# Minibinder design review: MshC

The target is MSHA biogenesis protein MshC from Shewanellaceae.

Target sequence: MVLLGILAVTALPRFIGTSSFSAYSVRSEFISALRQLQQQALSNTDQCYRMNVTQAGYQAEVSASCDTTYQALNPLSLSTSRIEWPNGTQVQFASSGAESFVLNFDRQGITQACNGRCINIIAGDSVGIDISAEGYIY

Starting binder: KVVVVIIIKAILQFIKMQIQLQIRQARVKKQNKQVKKKLKKAAKKSKKKTRRQRILMKLVQQQKEDLQKLQEQQKKKKKELLKIIIIILILQ

Structure prediction before any mutation:
């Protein structure tokens, strides 16, 4: 009984905690979301698209009037309209270290926010997302 | 008793991840279908590919690859979760 309690307290937090693999997994999900948003910006040039990033997670947004009024891209109002960062994950804008920022994609699929390393994802390890001046996300 | 609660929480978290991936897959399918339709119309009007068309073609392929990576990651997490649950049940 005591031995099982010790193993449960020591082993399960390592599995449930994402400290060793979460940065790569988060990068895979986030880069896919950025590419989806870029694809919409390139396809629908009469609307404005941005990725709104906060400490809690991220949400893709659209504005039909291209002013300050943005709405979520998920109009179905499912429980997943905002995607949360896993516990222990820190996502930062690389140039400022800010954890709250906005990435606008223009009709050419280009963001003016960065050129090169744009986003750092920090958990047990550290990975990044780069955006080129031509708009390629990698 | 505490072990059972931890196992249930882990299963619920995995189910949430599966639902999110299914929703993402549906969005990508719809998005790519619309993009392919627009690219076919543009190809009928002009043989010369624009920068926009080149990037959109690359994005459609990259989206498929991204989804395949996410599916593989979820399969690995499922196997790891099942192994841990089985080990805990045996050591009980």
């Amino acid at each position: 009984m005591v031995l099982l309690g010790i193993l449960a307290v020591t082993a399960l937090p390592r599995f449930i905690g994402t400290s060793s693999f979460s940065a790569y997994s988060v990068r895979s999900e986030f880069i896919s979301a950025l590419r989806q948003l870029q694809q919409q910006a390139l396809s629908n040039t009469d609307q404005c698209y941005r990725m709104n990033v906060t400490q809690a997670g991220y949400q893709a947004e659209v504005s039909a009037s291209c002013d300050t009024t943005y709405q979520a891209l998920n109009p179905l109002s499912l429980s997943t309209s905002r995607i949360e960062w896993p516990n222990g994950t820190q996502v930062q804008f690389a140039s400022s270290g800010a954890e709250s920022f906005v990435l606008n994609f223009d009709r050419q699929g280009i963001t003016q926010a960065c050129n090169g390393r744009c986003i750092n994802i920090i958990a047990g390890d550290s990975v990044g997302i780069d955006i080129s001046a031509e708009g390629y996300i990698y | 008793k505490v072990v059972v609660v931890i196992i249930i929480k882990a299963i619920l978290q995995f189910i949430k991840m599966q639902i999110q991936l299914q929703i993402r897959q549906a969005r990508v399918k719809k998005q790519n279908k619309q993009v392919k339709k627009k690219l076919k119309k543009a190809a009928k009007k002009s043989k010369k590919k624009t920068r926009r068309q080149r990037i959109l073609m690359k994005l459609v392929q990259q989206q498929k690859e991204d989804l395949q990576k996410l599916q593989e990651q979820q399969k690995k997490k499922k196997k790891e979760l099942l192994k841990i649950i089985i080990i805990i049940l045996i050591l009980q």

All structures and outcomes here are computed predictions, plausible but untested by experiment.

## Helix 2 and its helix 1 neighbours

When I55L, L56E and K77R are applied, contact with the target should weaken sharply, and no reliable complex is modelled. Binder Ile55 and Leu56 originally flank target Leu42, while binder Lys77 has no steady partner. Placing a glutamate against that nonpolar side chain is a plausible cause.

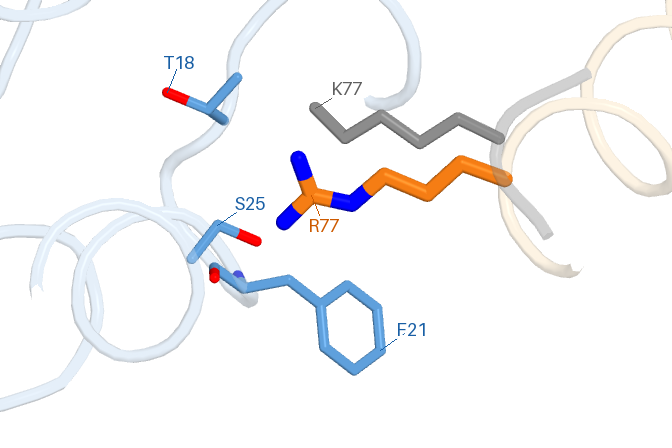
K77R overlaid on the parent's pose, with the old side chain gray, the new one orange, and target Thr18, Phe21 and Ser25 blue. Throughout, dashed lines are the polar contacts of just the one model drawn; the text counts only contacts that most of the models share.

Following Q20I, R52F and D66W, the predicted complex is far less stable, with no settled arrangement. Binder Gln20 only grazes the target, but binder Arg52 hydrogen-bonds to the backbone of target Leu42 and Arg107, and binder Asp66 forms a salt bridge with target Arg35. The aromatic replacements cannot reproduce these polar links.

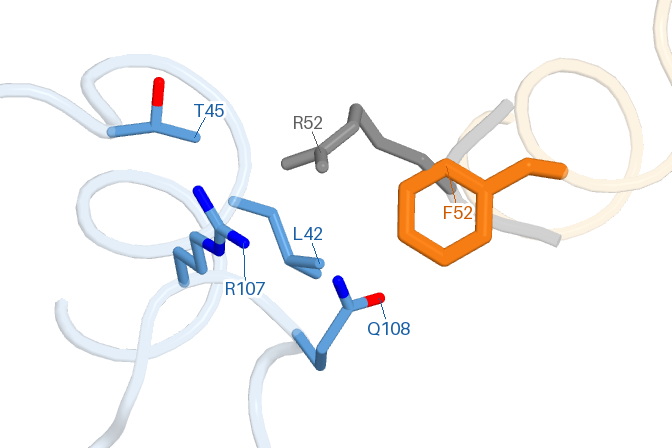
R52F overlaid on the parent's pose near target Leu42, Arg107 and Gln108.

The model's output for R24M with R52H is severely impaired binding, without a dependable placement. Binder Arg24 makes only glancing contact, so suspicion falls on position 52, where histidine may be too short to reach the target backbone.

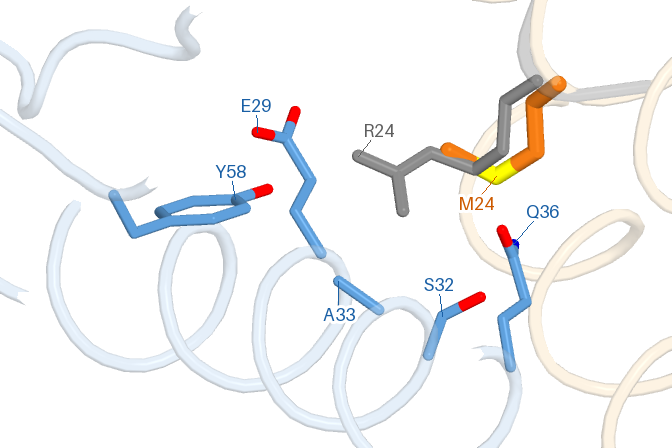
R24M overlaid on the parent's pose near target Glu29, Ser32 and Gln36.

Against the target, the R24M, Q63E and Q92M design is predicted to perform far worse than the parent sequence, and its position is uncertain. Binder Arg24 and Gln92 are marginal contacts, whereas Gln63 hydrogen-bonds to target Gln39. Glutamate keeps the shape but trades a hydrogen-bond donor for a charge, which may explain the loss.

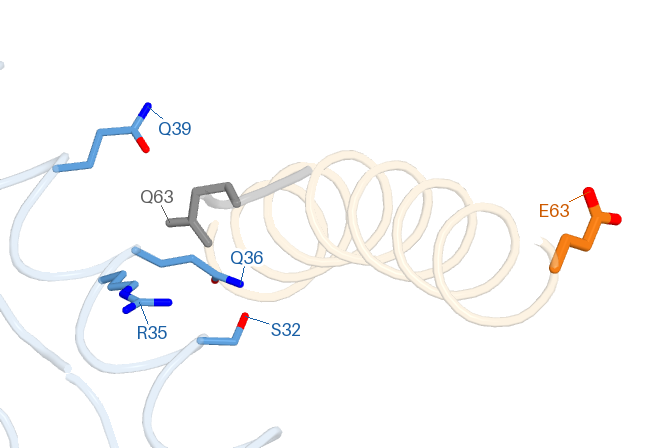
Q63E overlaid on the parent's pose near target Arg35, Gln36 and Gln39.

If L59V, I84M and I88R are made, the binder is expected to bind much worse, and no clear complex emerges. Binder Leu59 nestles among target Arg35, Gln38 and Gln39, a space valine may underfill. Both replaced isoleucines rest on target Leu12, an unlikely partner for arginine.

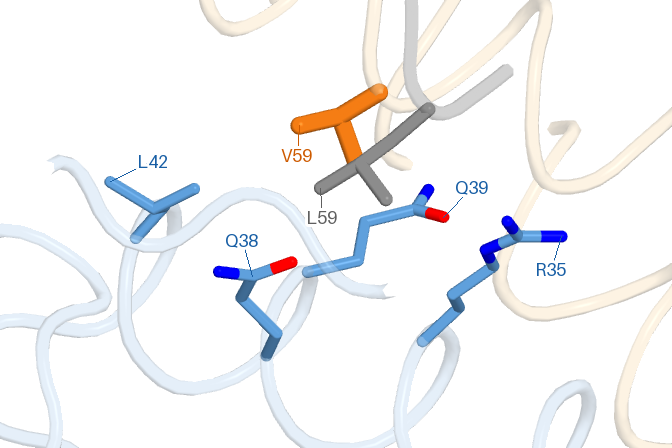
L59V overlaid on the parent's pose near target Arg35, Gln38 and Gln39.

For I55L with Q73L, the predicted binding outlook is positive. Binder Leu55 still sits against target Leu42 and Tyr136, while binder Leu73 gives up a hydrogen bond to target Ser28 and barely reaches the surface. Elsewhere, binder Arg52 and Lys69 gain contact with target Gln108 and Tyr24, respectively, and binder Ile88 leaves target Leu12. These mixed changes do not clearly explain the gain. Both substitutions enter the parent sequence.

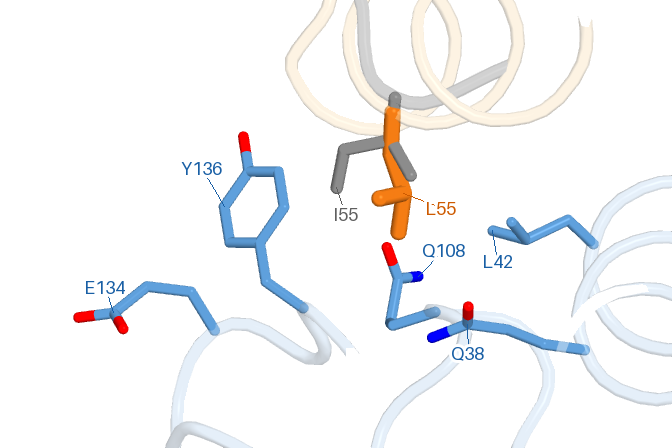
I55L beside target Leu42, Gln108 and Tyr136.

## Around target Gln36, Gln39 and Gln40

When R27Q, N32H and Q63Y are applied, predicted binding weakens greatly, leaving no trustworthy placement. In the parent sequence, Arg27 leans on target Pro75, and binder Asn32 and Gln63 both hydrogen-bond to target Gln39. Rings in place of those amides may crowd this polar network.

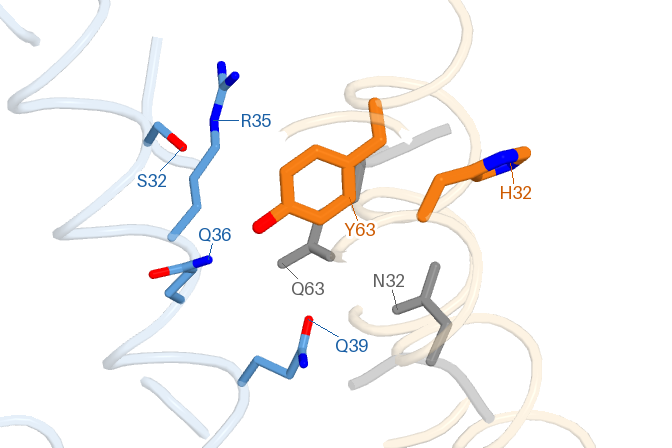
Q63Y and N32H beside target Arg35, Gln36 and Gln39.

Following I23K and Q63F, the modelled complex is much less stable and poorly defined. Binder Ile23 has no steady contact in this parent, which points toward position 63. Phenylalanine cannot make the glutamine's hydrogen bonds to target Gln39 and the Arg35 backbone.

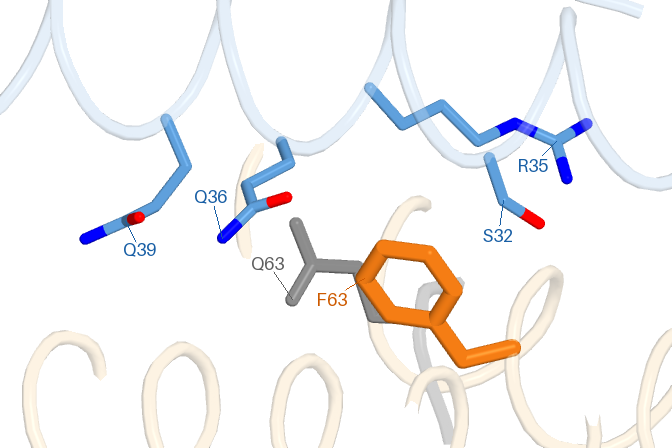
Q63F beside target Arg35, Gln36 and Gln39.

The model's output for Q20R, Q31D and K77R is improved binding. Binder Arg20 firms up a faint contact with target Ile83, and binder Asp31 turns packing against target Gln40 into a hydrogen bond. At position 77, arginine exchanges lysine's contact with target Phe21 for a hydrogen bond to target Ser25 and a salt bridge with target Glu29. Together these may outweigh binder Arg24's lost bond to the target backbone. All three are carried forward. With I55L and K77R both tolerated, L56E looks more responsible for the first design's decline.

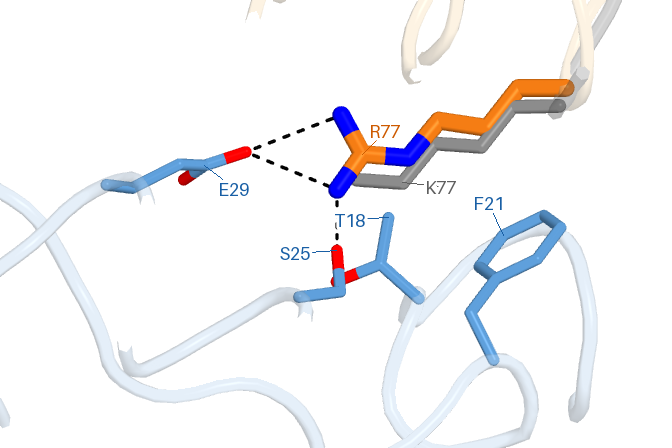
K77R beside target Phe21, Ser25 and Glu29.

## Along the length of helix 2

The L81N and L91I design is predicted to perform worse against the target than the parent sequence. Binder Leu91 lies against target Leu4, which isoleucine only brushes, perhaps because it branches nearer the backbone. Binder position 81, previously without a steady partner, gains just a faint touch on target Phe15.

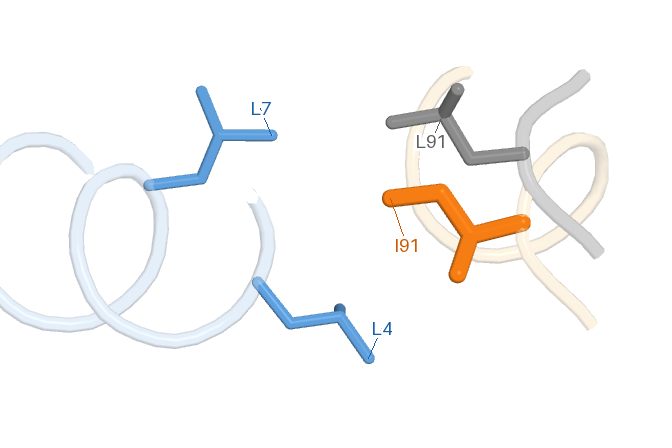
L91I beside target Leu4 and Leu7.

If K9I, R52S and L56V are made, binding is expected to be far worse, with no convincing bound structure. Binder Lys9 has no lasting contact, but Arg52 and Leu56 both cover target Leu42, and the arginine also bonds to target Arg107's backbone. Shorter side chains probably fall short of this patch.

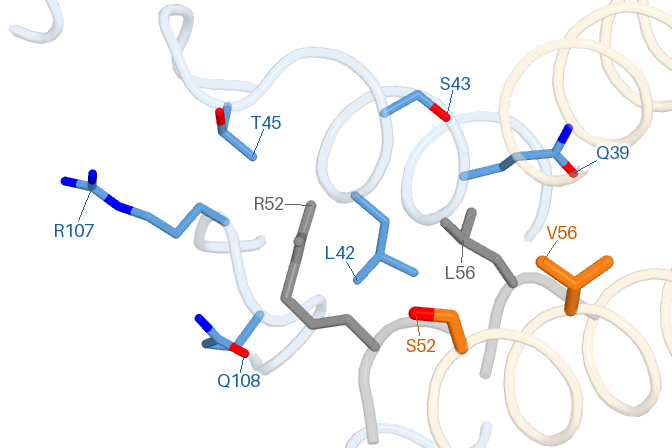
R52S and L56V overlaid on the parent's pose near target Leu42 and Arg107.

For L59D with Q62Y, the predicted binding outlook is strongly negative, and the binder cannot be reliably placed. Binder Leu59 and Gln62 both lie against target Arg35. Although aspartate complements that charge, it probably sacrifices the leucine's broader packing across target Gln38 and Gln39. The bulky tyrosine may contribute too.

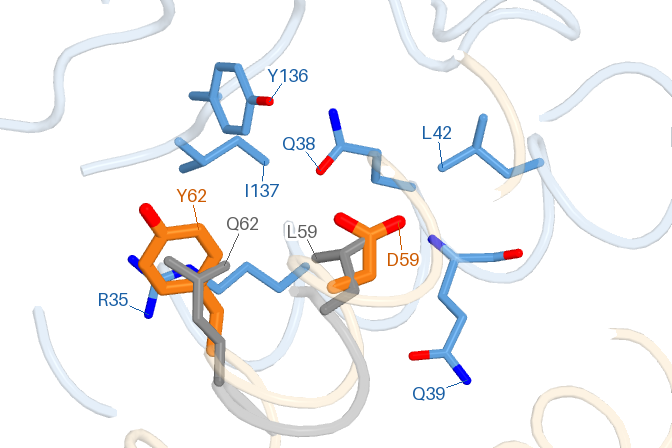
L59D and Q62Y overlaid on the parent's pose near target Arg35, Gln38 and Gln39.

When D31H, Q62E and R77W are applied, the modelled hold on the target weakens. Binder His31 trades a hydrogen bond with target Gln40 for one with Gln39, which loses its bond to binder Asn32. Binder Glu62 adds a salt bridge to target Arg35. Binder Trp77 rests on target Phe15 and Phe21 but drops the arginine's polar links. The new contacts apparently do not repay those displaced.

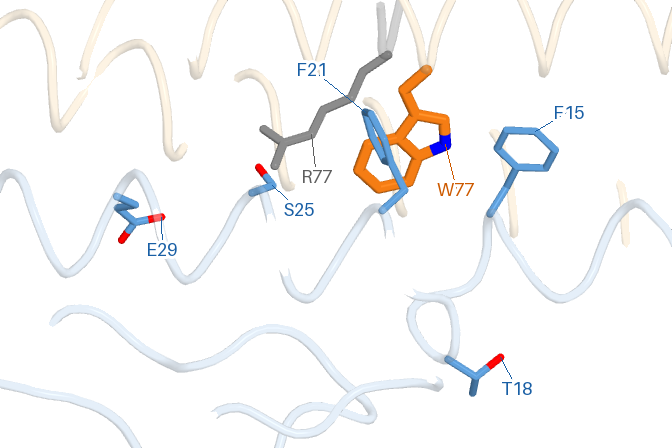
R77W beside target Phe15, Phe21, Ser25 and Glu29.

## Helix 1 and the interface edges

Following R24E, N32D and K58R, the predicted complex is far less stable and its geometry unresolved. Binder Arg24 and Asn32 hydrogen-bond to target Gln36 and Gln39, respectively, and acidic replacements remove their side-chain donors. That seems a likelier cause than K58R, which preserves the charge beside target Tyr136.

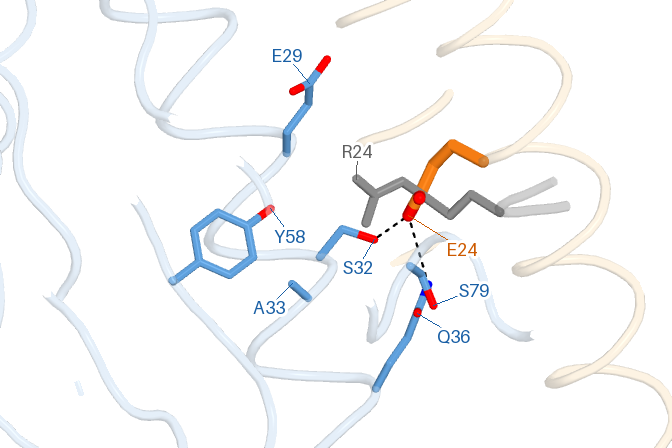
R24E overlaid on the parent's pose near target Glu29, Ser32 and Gln36.

The model's output for A10I, R27S and K69E is better binding. Binder position 10 shifts from target Ile16 to Phe15, a suitable nonpolar partner for isoleucine. Where binder Arg27 leaned on target Pro75, serine hydrogen-bonds to target Gln36 through both backbone and side chain and touches target Leu76. Binder position 69 moves its hydrogen bond from target Tyr24 to Ser28. The small serine may let helix 1 settle differently, since binder Arg24 and Ala26 gain packing, although other contacts disappear, including binder Asp31's bond to target Gln40. All three join the parent sequence.

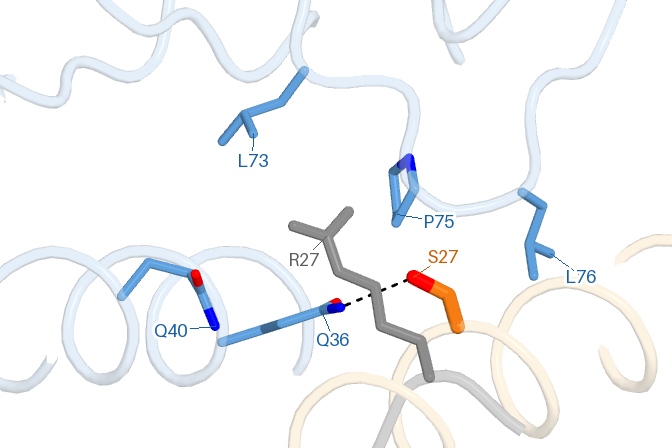
R27S beside target Gln36, Pro75 and Leu76.

Against the target, the I10K, L70Q and R77H design is predicted to fare worse than the parent sequence. Binder Lys10 adds hydrogen bonds to the backbone of target Phe15 and Ile16, and binder Gln70 bonds to target Ser28. However, the leucine's packing on target Ser28 and Glu29 goes, as does binder Arg77's contact in this parent with target Phe21. Hydrogen bonds, which compete with water, may be poor compensation for that packing.

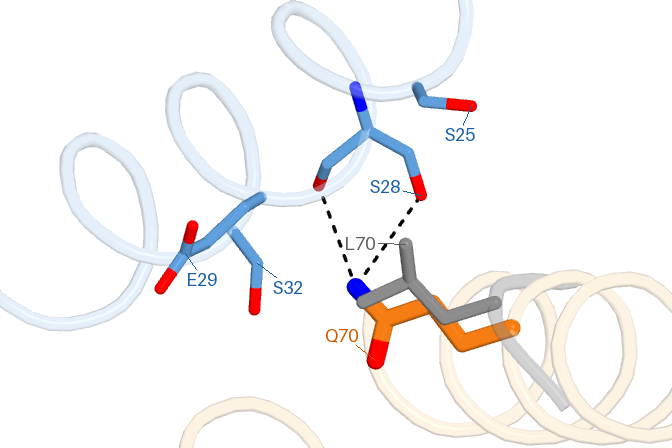
L70Q beside target Ser25, Ser28 and Glu29.

If V5K, I23K and S27Q are made, the binder is expected to bind worse. Its position 5 has no steady contact either way, but Lys23 loses the isoleucine's hold on target Leu78, and binder Gln27 only skims target Gln36. Binder Ala26 and Lys30 also lose links to target Leu76 and Pro75, suggesting that helix 1 fits this loop less well.

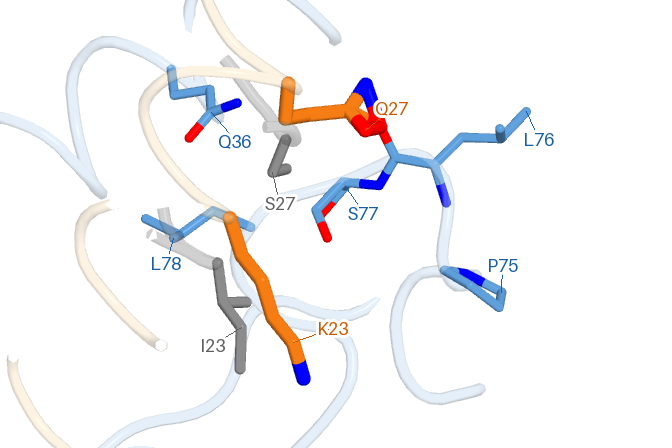
S27Q and I23K beside target Gln36, Pro75, Leu76 and Leu78.

## The whole interface

The best design carries A10I, Q20R, R27S, Q31D, I55L, K69E, Q73L and K77R, and is predicted to bind far better than the starting binder.

Final binder: KVVVVIIIKIILQFIKMQIRLQIRQASVKKDNKQVKKKLKKAAKKSKKKTRRQRLLMKLVQQQKEDLQELQELQKKRKKELLKIIIIILILQ

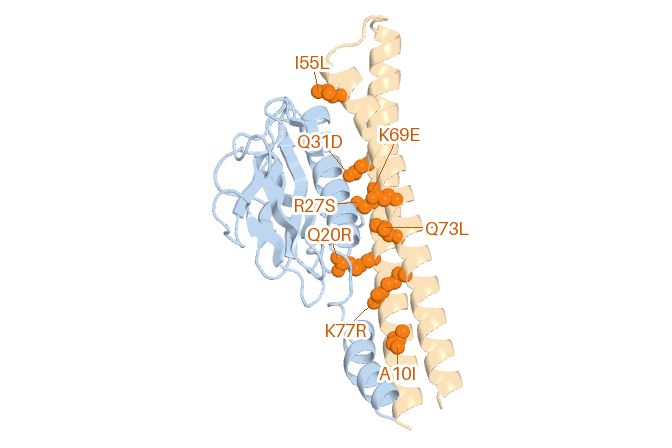
The final complex, with the target pale blue, the binder pale orange and side chains that differ from the start as orange spheres.

Because substitutions always come in groups, preferences at single positions are inferences. On binder helix 2, the predictions favor Arg52 reaching the target backbone, leucines at 55 and 56 covering target Leu42, and a leucine at 59 among target Arg35, Gln38 and Gln39. Beside this core they favor a hydrogen-bonding glutamine at 63 and an aspartate at 66 paired with target Arg35. Farther along, binder Leu70, Arg77 and Leu91 supply packing worth keeping.

On helix 1, they favor isoleucines at 10 and 23 against target Phe15 and Leu78, with binder Arg24, a small Ser27, Asp31 and Asn32 bonding to target Gln36 or Gln39. They disfavor acidic or shorter residues at binder positions 56 and 59, rings or an acid at 63, and every replacement tried for Arg52. Extra hydrogen bonds or salt bridges are no guarantee of better predicted binding when established contacts are lost in exchange.